Nanobody design against a DUF302 domain

The surface covered here belongs to a DUF302 domain-containing protein from Bacillota. It combines β-strands, which offer backbone hydrogen bonds, with helices on which greasy and acidic side chains alternate. The binder is a 122-residue nanobody, numbered sequentially rather than by an antibody scheme. All structures and binding outcomes are computed, not measured.

Target: MDVKEKMAEHEIDFKTNFMILEVCNPQTANEVLSAHIEVGYFLPCKVVVYEKDEEVFIGTAKPGMLIGMMGYEDLNHIAMGVENVLIEAIDAAV

Starting nanobody: EVQLQASGGGLVQAGGSLRLSCAASGSDFNKYDFAWYRQSPGKERELVAKSYYGNTDYADSVKGRFTISNDAAKNTVDLQMNSLKPEDTAVYYCNADDPYFIWRSVNSQDVWGQGTQVTVSS

Here is the predicted structure of the unmutated complex.
């Protein structure tokens, strides 16, 4: 989703170039939601690309941090695996 | 921003021990997760030990032999290495990570501090 274009559709002049990219692994989503449906408050996982001070950034929230905040220790291994995949993907894109 | 200095490397006999230290400066030490990585010639850099939210995680090849510890009073992250093997020979690096977000700037790539050489002789 291009946030500037989306804001313009609602007559809001958003000044920043900001992109939201949804990322989905359906098998992982089924595993985490089957164990703890409340994980759905953080899904789908998002990667953002934005401009700040004439630099371009790409980033995401750490799945391991999110799961740790909820106290779902049985999901820590899955969250860390997803986090490592996201790190590799972000490092490849820069 | 945090500045990192790794030290404590050297030459040691197989079965010996070394303690690496990573001094952090320029930032609030408690804001970051810390990790130790190593790189052997001709290989990719690999995670050795990670400290986050009071938890630790280790590569399988070093479990039971290496211990990561934090000292916020000294602003250091240490790696105690016991029962060293020749395959542990590498340049060891420490790194500080954002605890909440993975992010990179496309105009500025990874910044790794200077590493410390560990050589384990047979």
């Amino acid at each position: 989703m291009d946030v500037k274009e989306k804001m313009a559709e609602h007559e809001i002049d958003f000044k920043t170039n900001f992109m939201i990219l949804e990322v989905c692994n359906p098998q992982t989503a089924n595993e985490v939601l089957s164990a703890h449906i409340e994980v759905g408050y953080f899904l789908p996982c998002k990667v953002v690309v934005y401009e700040k001070d004439e630099e371009v950034f790409i980033g995401t929230a750490k799945p391991g941090m999110l799961i740790g905040m909820m106290g779902y220790e049985d999901l820590n291994h899955i969250a860390m695996g997803v986090e490592n995949v996201l790190i590799e993907a972000i490092d490849a894109a820069v | 921003e945090v500045q990192l200095q790794a030290s404590g490397g050297g030459l040691v006999q197989a079965g010996g021990s070394l303690r690496l230290s990573c001094a952090a400066s320029g930032s609030d030490f408690n804001k970051y997760d810390f990790a130790w990585y190593r790189q052997s010639p001709g290989k990719e850099r690999e995670l050795v030990a990670k400290s986050y939210y009071g938890n630790t995680d280790y590569a399988d090849s070093v479990k039971g032999r290496f211990t990561i510890s934090n000292d916020a009073a000294k602003n250091t992250v240490d790696l105690q290495m016991n029962s060293l093997k020749p395959e542990d020979t590498a340049v060891y690096y420490c790194n500080a990570d954002d605890p909440y977000f993975i992010w990179r700037s496309v105009n500025s790539q990874d910044v790794w501090g200077q590493g410390t050489q560990v050589t384990v002789s047979s």

Each trial modifies the template, meaning the best design so far. The first template is the starting nanobody, which has no reliable modelled pose.

Trial 1. Y100V+N107R changes two CDR3 residues with no assignable contacts. What the pair produces is weaker predicted binding. The pose remains uncertain, so there is no structural explanation.

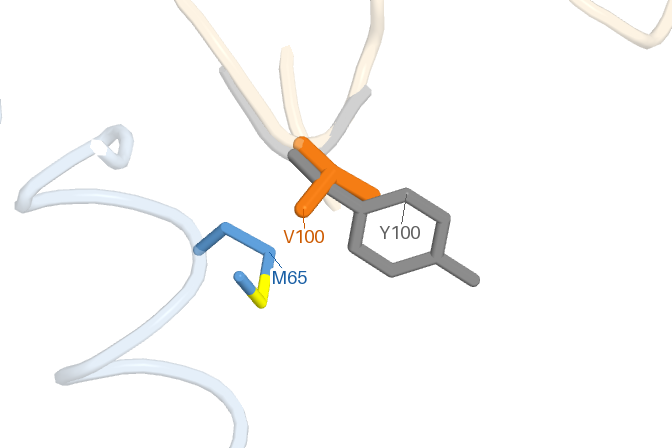
Y100V near target Met65, with the old side chain gray, the new one orange and target residues blue. Here and below, any dashes link polar atoms that lie close in one sampled model; the discussion ignores those that don't recur across predictions.

Trial 2. Y53Q+W103N replaces aromatics in CDR2 and CDR3, again without known contacts. Following these replacements, the target is predicted to be bound better, and this becomes the template. A credible pose appears, with Gln53 against target Met65 and Asn103 hydrogen-bonded to target Tyr50. Smaller polar side chains may let the loops settle, but neither replacement can be credited alone.

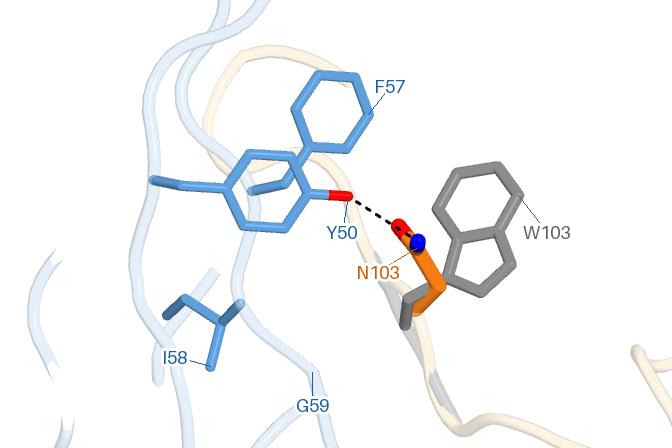
W103N with target Tyr50, Phe57, Ile58 and Gly59.

Trial 3. V106I enlarges a CDR3 residue whose backbone pairs with target Val56. The model reports impaired binding. Ile106 keeps that bond and adds side-chain contact with Val56, but binder Asp57 leaves target Met80. The extra methyl group may shift this template's pose.

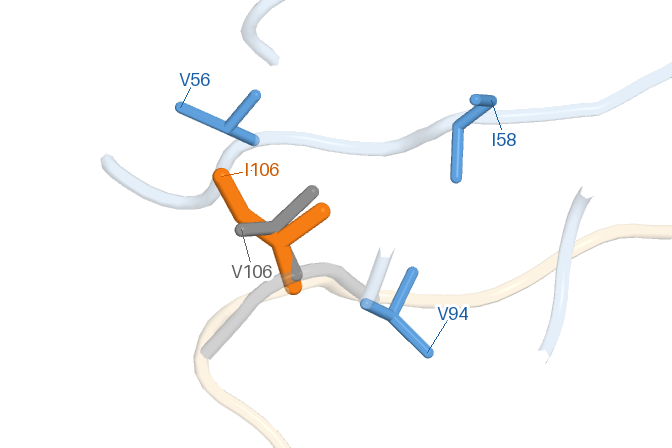
V106I with target Val56, Ile58 and Val94.

Trial 4. D98I+R104G alters two CDR3 residues. Asp98 makes a backbone hydrogen bond to target Lys62, while Arg104 pairs with the backbone of target Ile58, lies across Ile90 and Val94, and forms a salt bridge with Asp91. The result is much weaker predicted binding. No dependable pose survives. Stripping away arginine's aliphatic stem and charged tip is a plausible cause, though Ile98 may contribute.

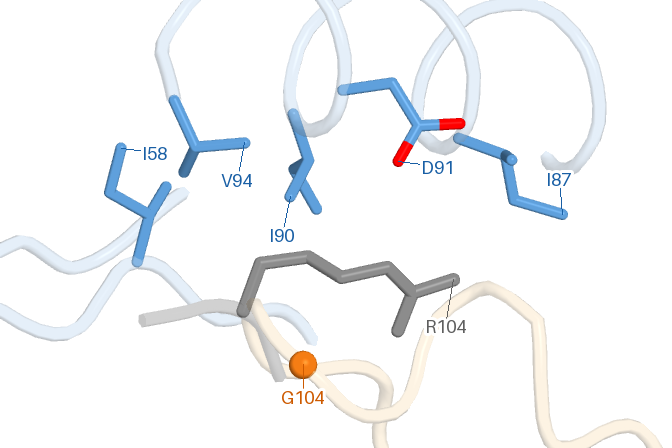
R104G with target Ile58, Ile87, Ile90, Asp91 and Val94.

Trial 5. Y100R+I102L changes the middle of CDR3. Tyr100 pairs with the backbone of target Lys62 and rests on Met65. Ile102 pairs with target Thr60 and nestles among Thr60, Lys62, Leu86, Ile87 and Ile90. With both replaced, the target is expected to be bound less well. The pose becomes uncertain, and we cannot tell whether leucine's different branching is partly responsible.

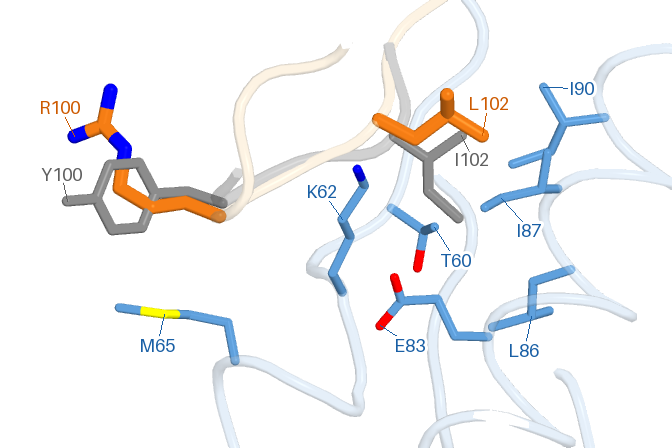
Y100R+I102L with target Thr60, Lys62, Met65, Leu86, Ile87 and Ile90.

Trial 6. Y52N removes a CDR2 ring that lies against target Met80. The model returns impaired binding and cannot place the nanobody reliably. Asparagine is probably too small and polar to cover the methionine.

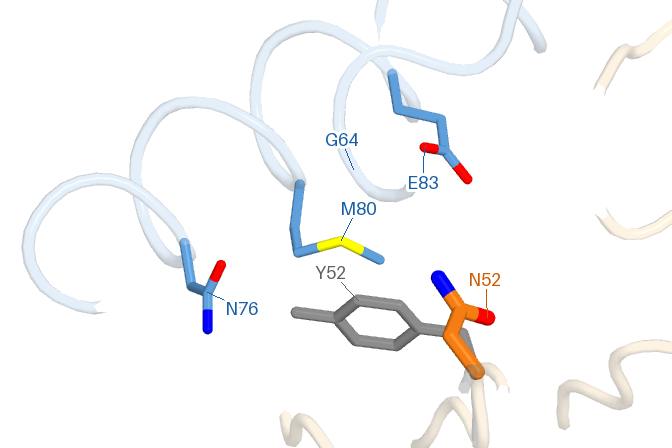
Y52N with target Gly64, Asn76, Met80 and Glu83.

Trial 7. K50S+N107L changes both CDR2 and CDR3. Binder Lys50 lies on target Met80, forms a salt bridge with Glu83 and hydrogen-bonds to Asn84, although it is close to the like-charged Lys62. Binder Asn107 only grazes target Glu55. What this pair produces is weaker computed binding. Leu107 now leans on Glu55, but Ser50 makes no lasting contact, and binder Tyr52 and Asp57 both leave Met80. Lysine's reach and charge seem to be worth the nearby repulsion.

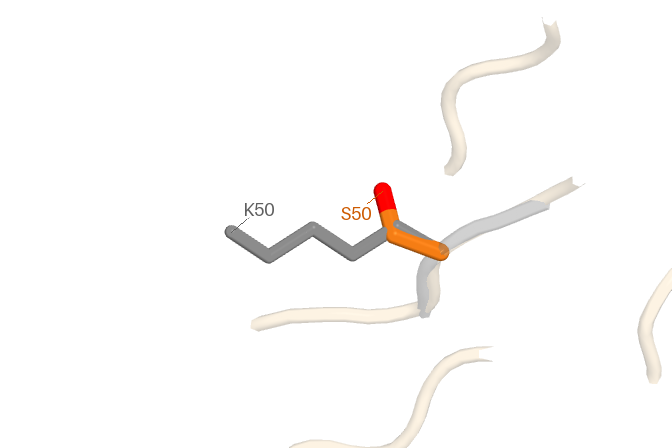
K50S, with the old binder laid onto the new pose and no target residue near enough to draw.

Trial 8. Y100R, now alone, replaces the tyrosine on target Met65. Afterwards the target is predicted to be bound worse than by the template. The backbone bond to target Lys62 persists, but the Met65 contact goes, as do those of binder Phe101 with target Ala61 and binder Asp57 with target Met80. A flat ring probably suits methionine better than a flexible, charged chain does.

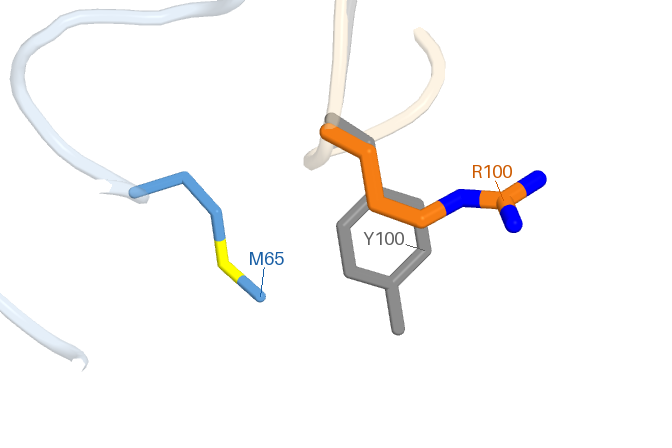
Y100R beside target Met65.

Trial 9. Y52I+Y100R replaces the tyrosines on target Met80 and Met65, respectively. The model again gives impaired binding. Ile52 still covers Met80, suggesting that a nonpolar side chain can maintain this contact. Arg100 again misses Met65, while binder Phe101 loses target Ala61 and binder Arg104 loses target Val94. Y100R alone could account for the decline.

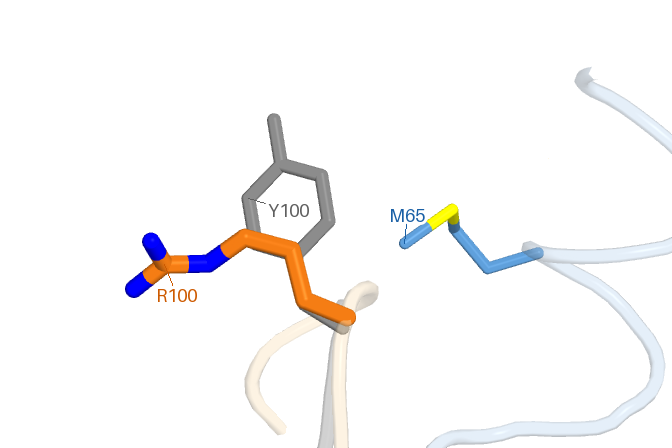
Y100R, from the paired replacement, beside target Met65.

Trial 10. Q53K+D110R changes CDR2 Gln53, which touches target Met65, and CDR3 Asp110, which sits near the like-charged target Asp91. The pair produces much tighter predicted binding and becomes the template. Lys53 has no stable contact, but Arg110 lies against target Ile87 and Asp91 and forms salt bridges with Glu88 and Asp91. Binder Tyr52 also reaches target Gly64, and binder Asp57 and Asp60 engage target His77. Turning repulsion into attraction at the acidic helix is the likeliest explanation, though D110R is not tested alone.

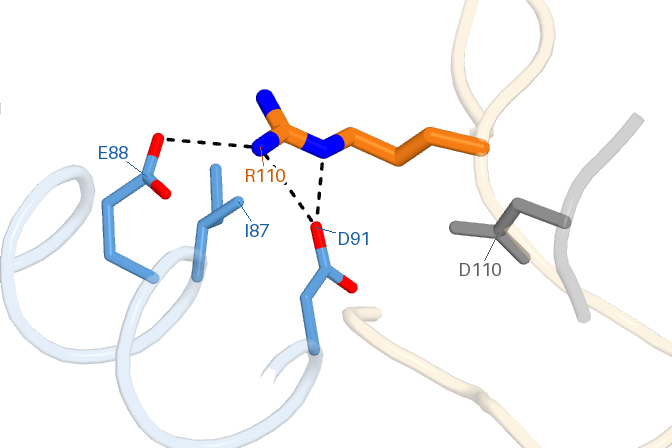
D110R with target Ile87, Glu88 and Asp91.

Trial 11. Y100K+F101S removes neighboring CDR3 rings, which rest on target Met65 and Ala61. Following this change, the target is expected to be bound far less well, and no trustworthy pose remains. Losing both nonpolar contacts may unseat the loop, though their shares cannot be separated.

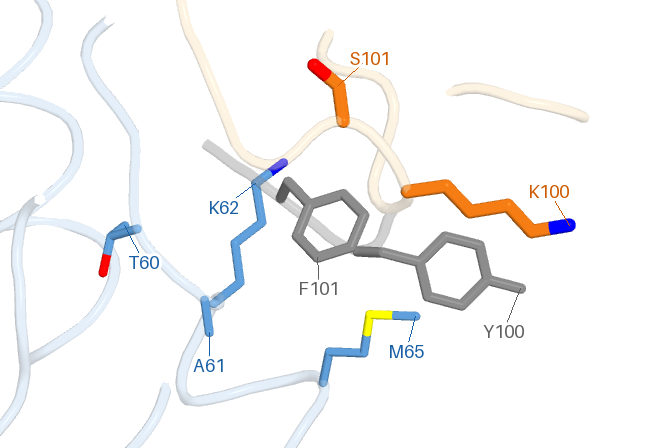
Y100K+F101S with target Thr60, Ala61, Lys62 and Met65.

Trial 12. S108H replaces a CDR3 serine that makes no consistent target contact. The model reports improved binding, and this becomes the template. His108 settles against target Phe57, probably supplying ring contact that serine is too short to make. Binder Arg110 no longer lies against target Asp91 but keeps their salt bridge.

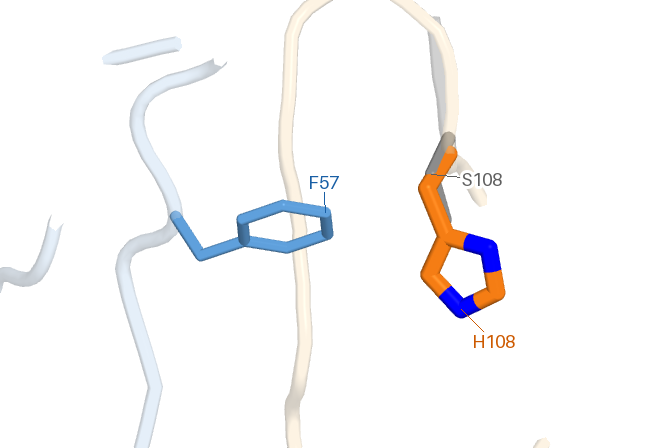
S108H beside target Phe57.

Trial 13. N107R replaces an asparagine that now rests on target Glu55 and hydrogen-bonds to it through both backbone and side chain. What it produces is essentially unaltered predicted binding, so the template stays. Arg107 exchanges the side-chain hydrogen bond for a salt bridge and keeps the rest, apparently an even trade.

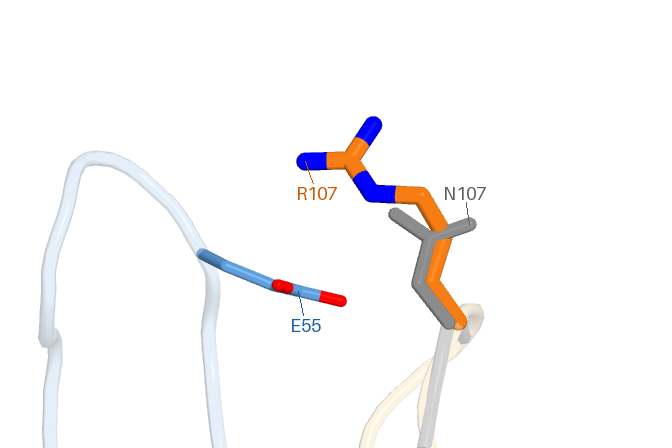
N107R beside target Glu55.

Trial 14. K53Q+V106I changes binder Lys53, which has no regular partner, and Val106, which now only brushes target Glu55 and Val94. With these replacements, the target is predicted to be bound about as well as by the template, which is retained. Gln53 regains target Met65, and Ile106 just skims Glu55. Unless the effects cancel, neither position matters much here, which points to Arg110 as the source of the gain in trial 10.

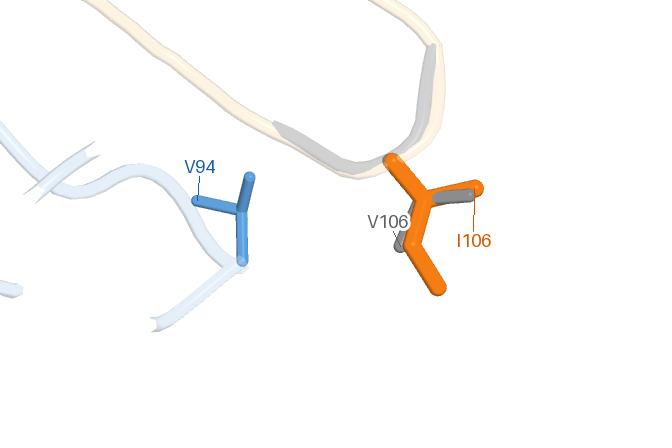
V106I beside target Val94.

Trial 15. D97Q+I102Y changes CDR3 Asp97, which forms a salt bridge with target Lys62, and Ile102, seated in the pocket by target Leu86. The model gives severely impaired binding. Gln97 offers Lys62 only a neutral hydrogen bond. Tyr102 keeps its backbone pairing and touches target Ile87, Ile90 and Asp91, hydrogen-bonding to the last, but loses side-chain contact with Thr60, Lys62 and Leu86. Binder Asp57 and Asp60 release target His77. New contacts with target Asn84 and Val56 do not compensate. The ring may be too large for the pocket, and the lost charge may also matter.

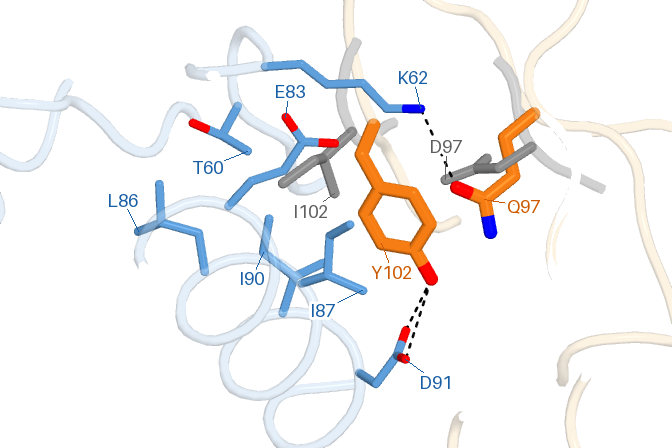
D97Q+I102Y with target Thr60, Lys62, Leu86, Ile87, Ile90 and Asp91.

Trial 16. R104G+Q109E changes binder Arg104, which spans target Ile90, Val94 and Asp91, and Gln109, which scarcely reaches Val94. The outcome is much weaker predicted binding. Gly104 keeps only the backbone bond to target Ile58, and Glu109 finds no firm partner. Binder Asn103 also loses target Tyr50, and binder Arg110 its salt bridge to target Glu88. Both designs containing R104G fall sharply, implicating the arginine, although neither isolates it.

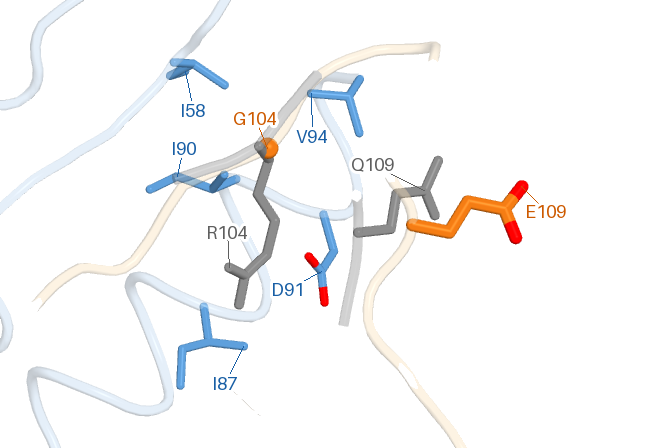
R104G+Q109E with target Ile58, Ile87, Ile90, Asp91 and Val94.

Trial 17. D57Y+N107R changes CDR2 Asp57, which touches target Met80 and hydrogen-bonds to His77, and Asn107, bonded to target Glu55. Following the pair, the target is expected to be bound about equally well, and the template stands. Tyr57 lies on His77 and Met80, but the hydrogen bonds from binder positions 57 and 60 to His77 disappear. Arg107 holds Glu55 without a salt bridge this time. Ring packing may offset the lost polar contacts.

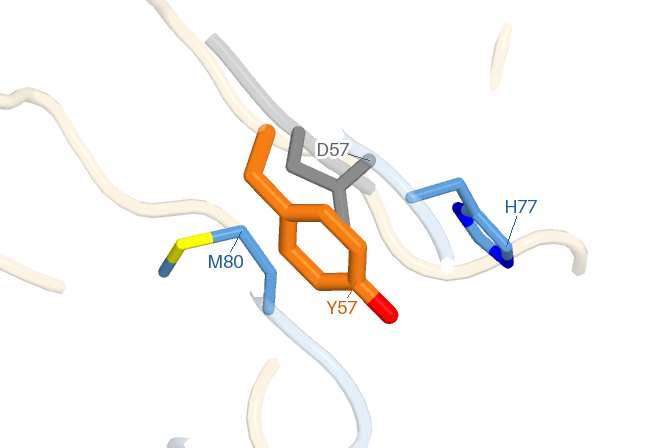
D57Y with target His77 and Met80.

The best design comes from trial 12. It carries Y53K+W103N+S108H+D110R, has a well-defined modelled interface, and is predicted to bind far better than the starting nanobody.

Final nanobody: EVQLQASGGGLVQAGGSLRLSCAASGSDFNKYDFAWYRQSPGKERELVAKSYKGNTDYADSVKGRFTISNDAAKNTVDLQMNSLKPEDTAVYYCNADDPYFINRSVNHQRVWGQGTQVTVSS

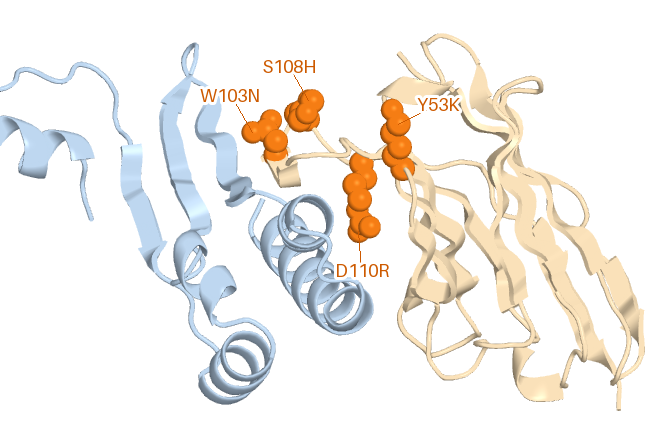
The final complex, with the target pale blue, the binder pale orange and side chains that differ from the start as orange spheres.

The predictions favor a CDR3 that pairs its backbone with target Ile58, Thr60 and Lys62, using binder positions 104, 102 and 100. Side chains then need to match the surroundings: aromatics at 100 and 101 for target Met65 and Ala61, a compact branched residue at 102 for the pocket by Leu86, and a ring at 108 for Phe57. A small polar residue at 103 suits target Tyr50.

Charge should be complementary, with arginines at binder positions 104 and 110 facing target Asp91 and Glu88, lysine at 50 facing Glu83, and aspartate at 97 facing Lys62. Binder position 52 needs nonpolar bulk over target Met80, while 53, 57 and 107 appear more tolerant. The predictions argue against an acid at 110, a positive charge at 100, a large ring at 102 and short side chains at 50, 52 or 104, though several of these preferences rest on paired replacements.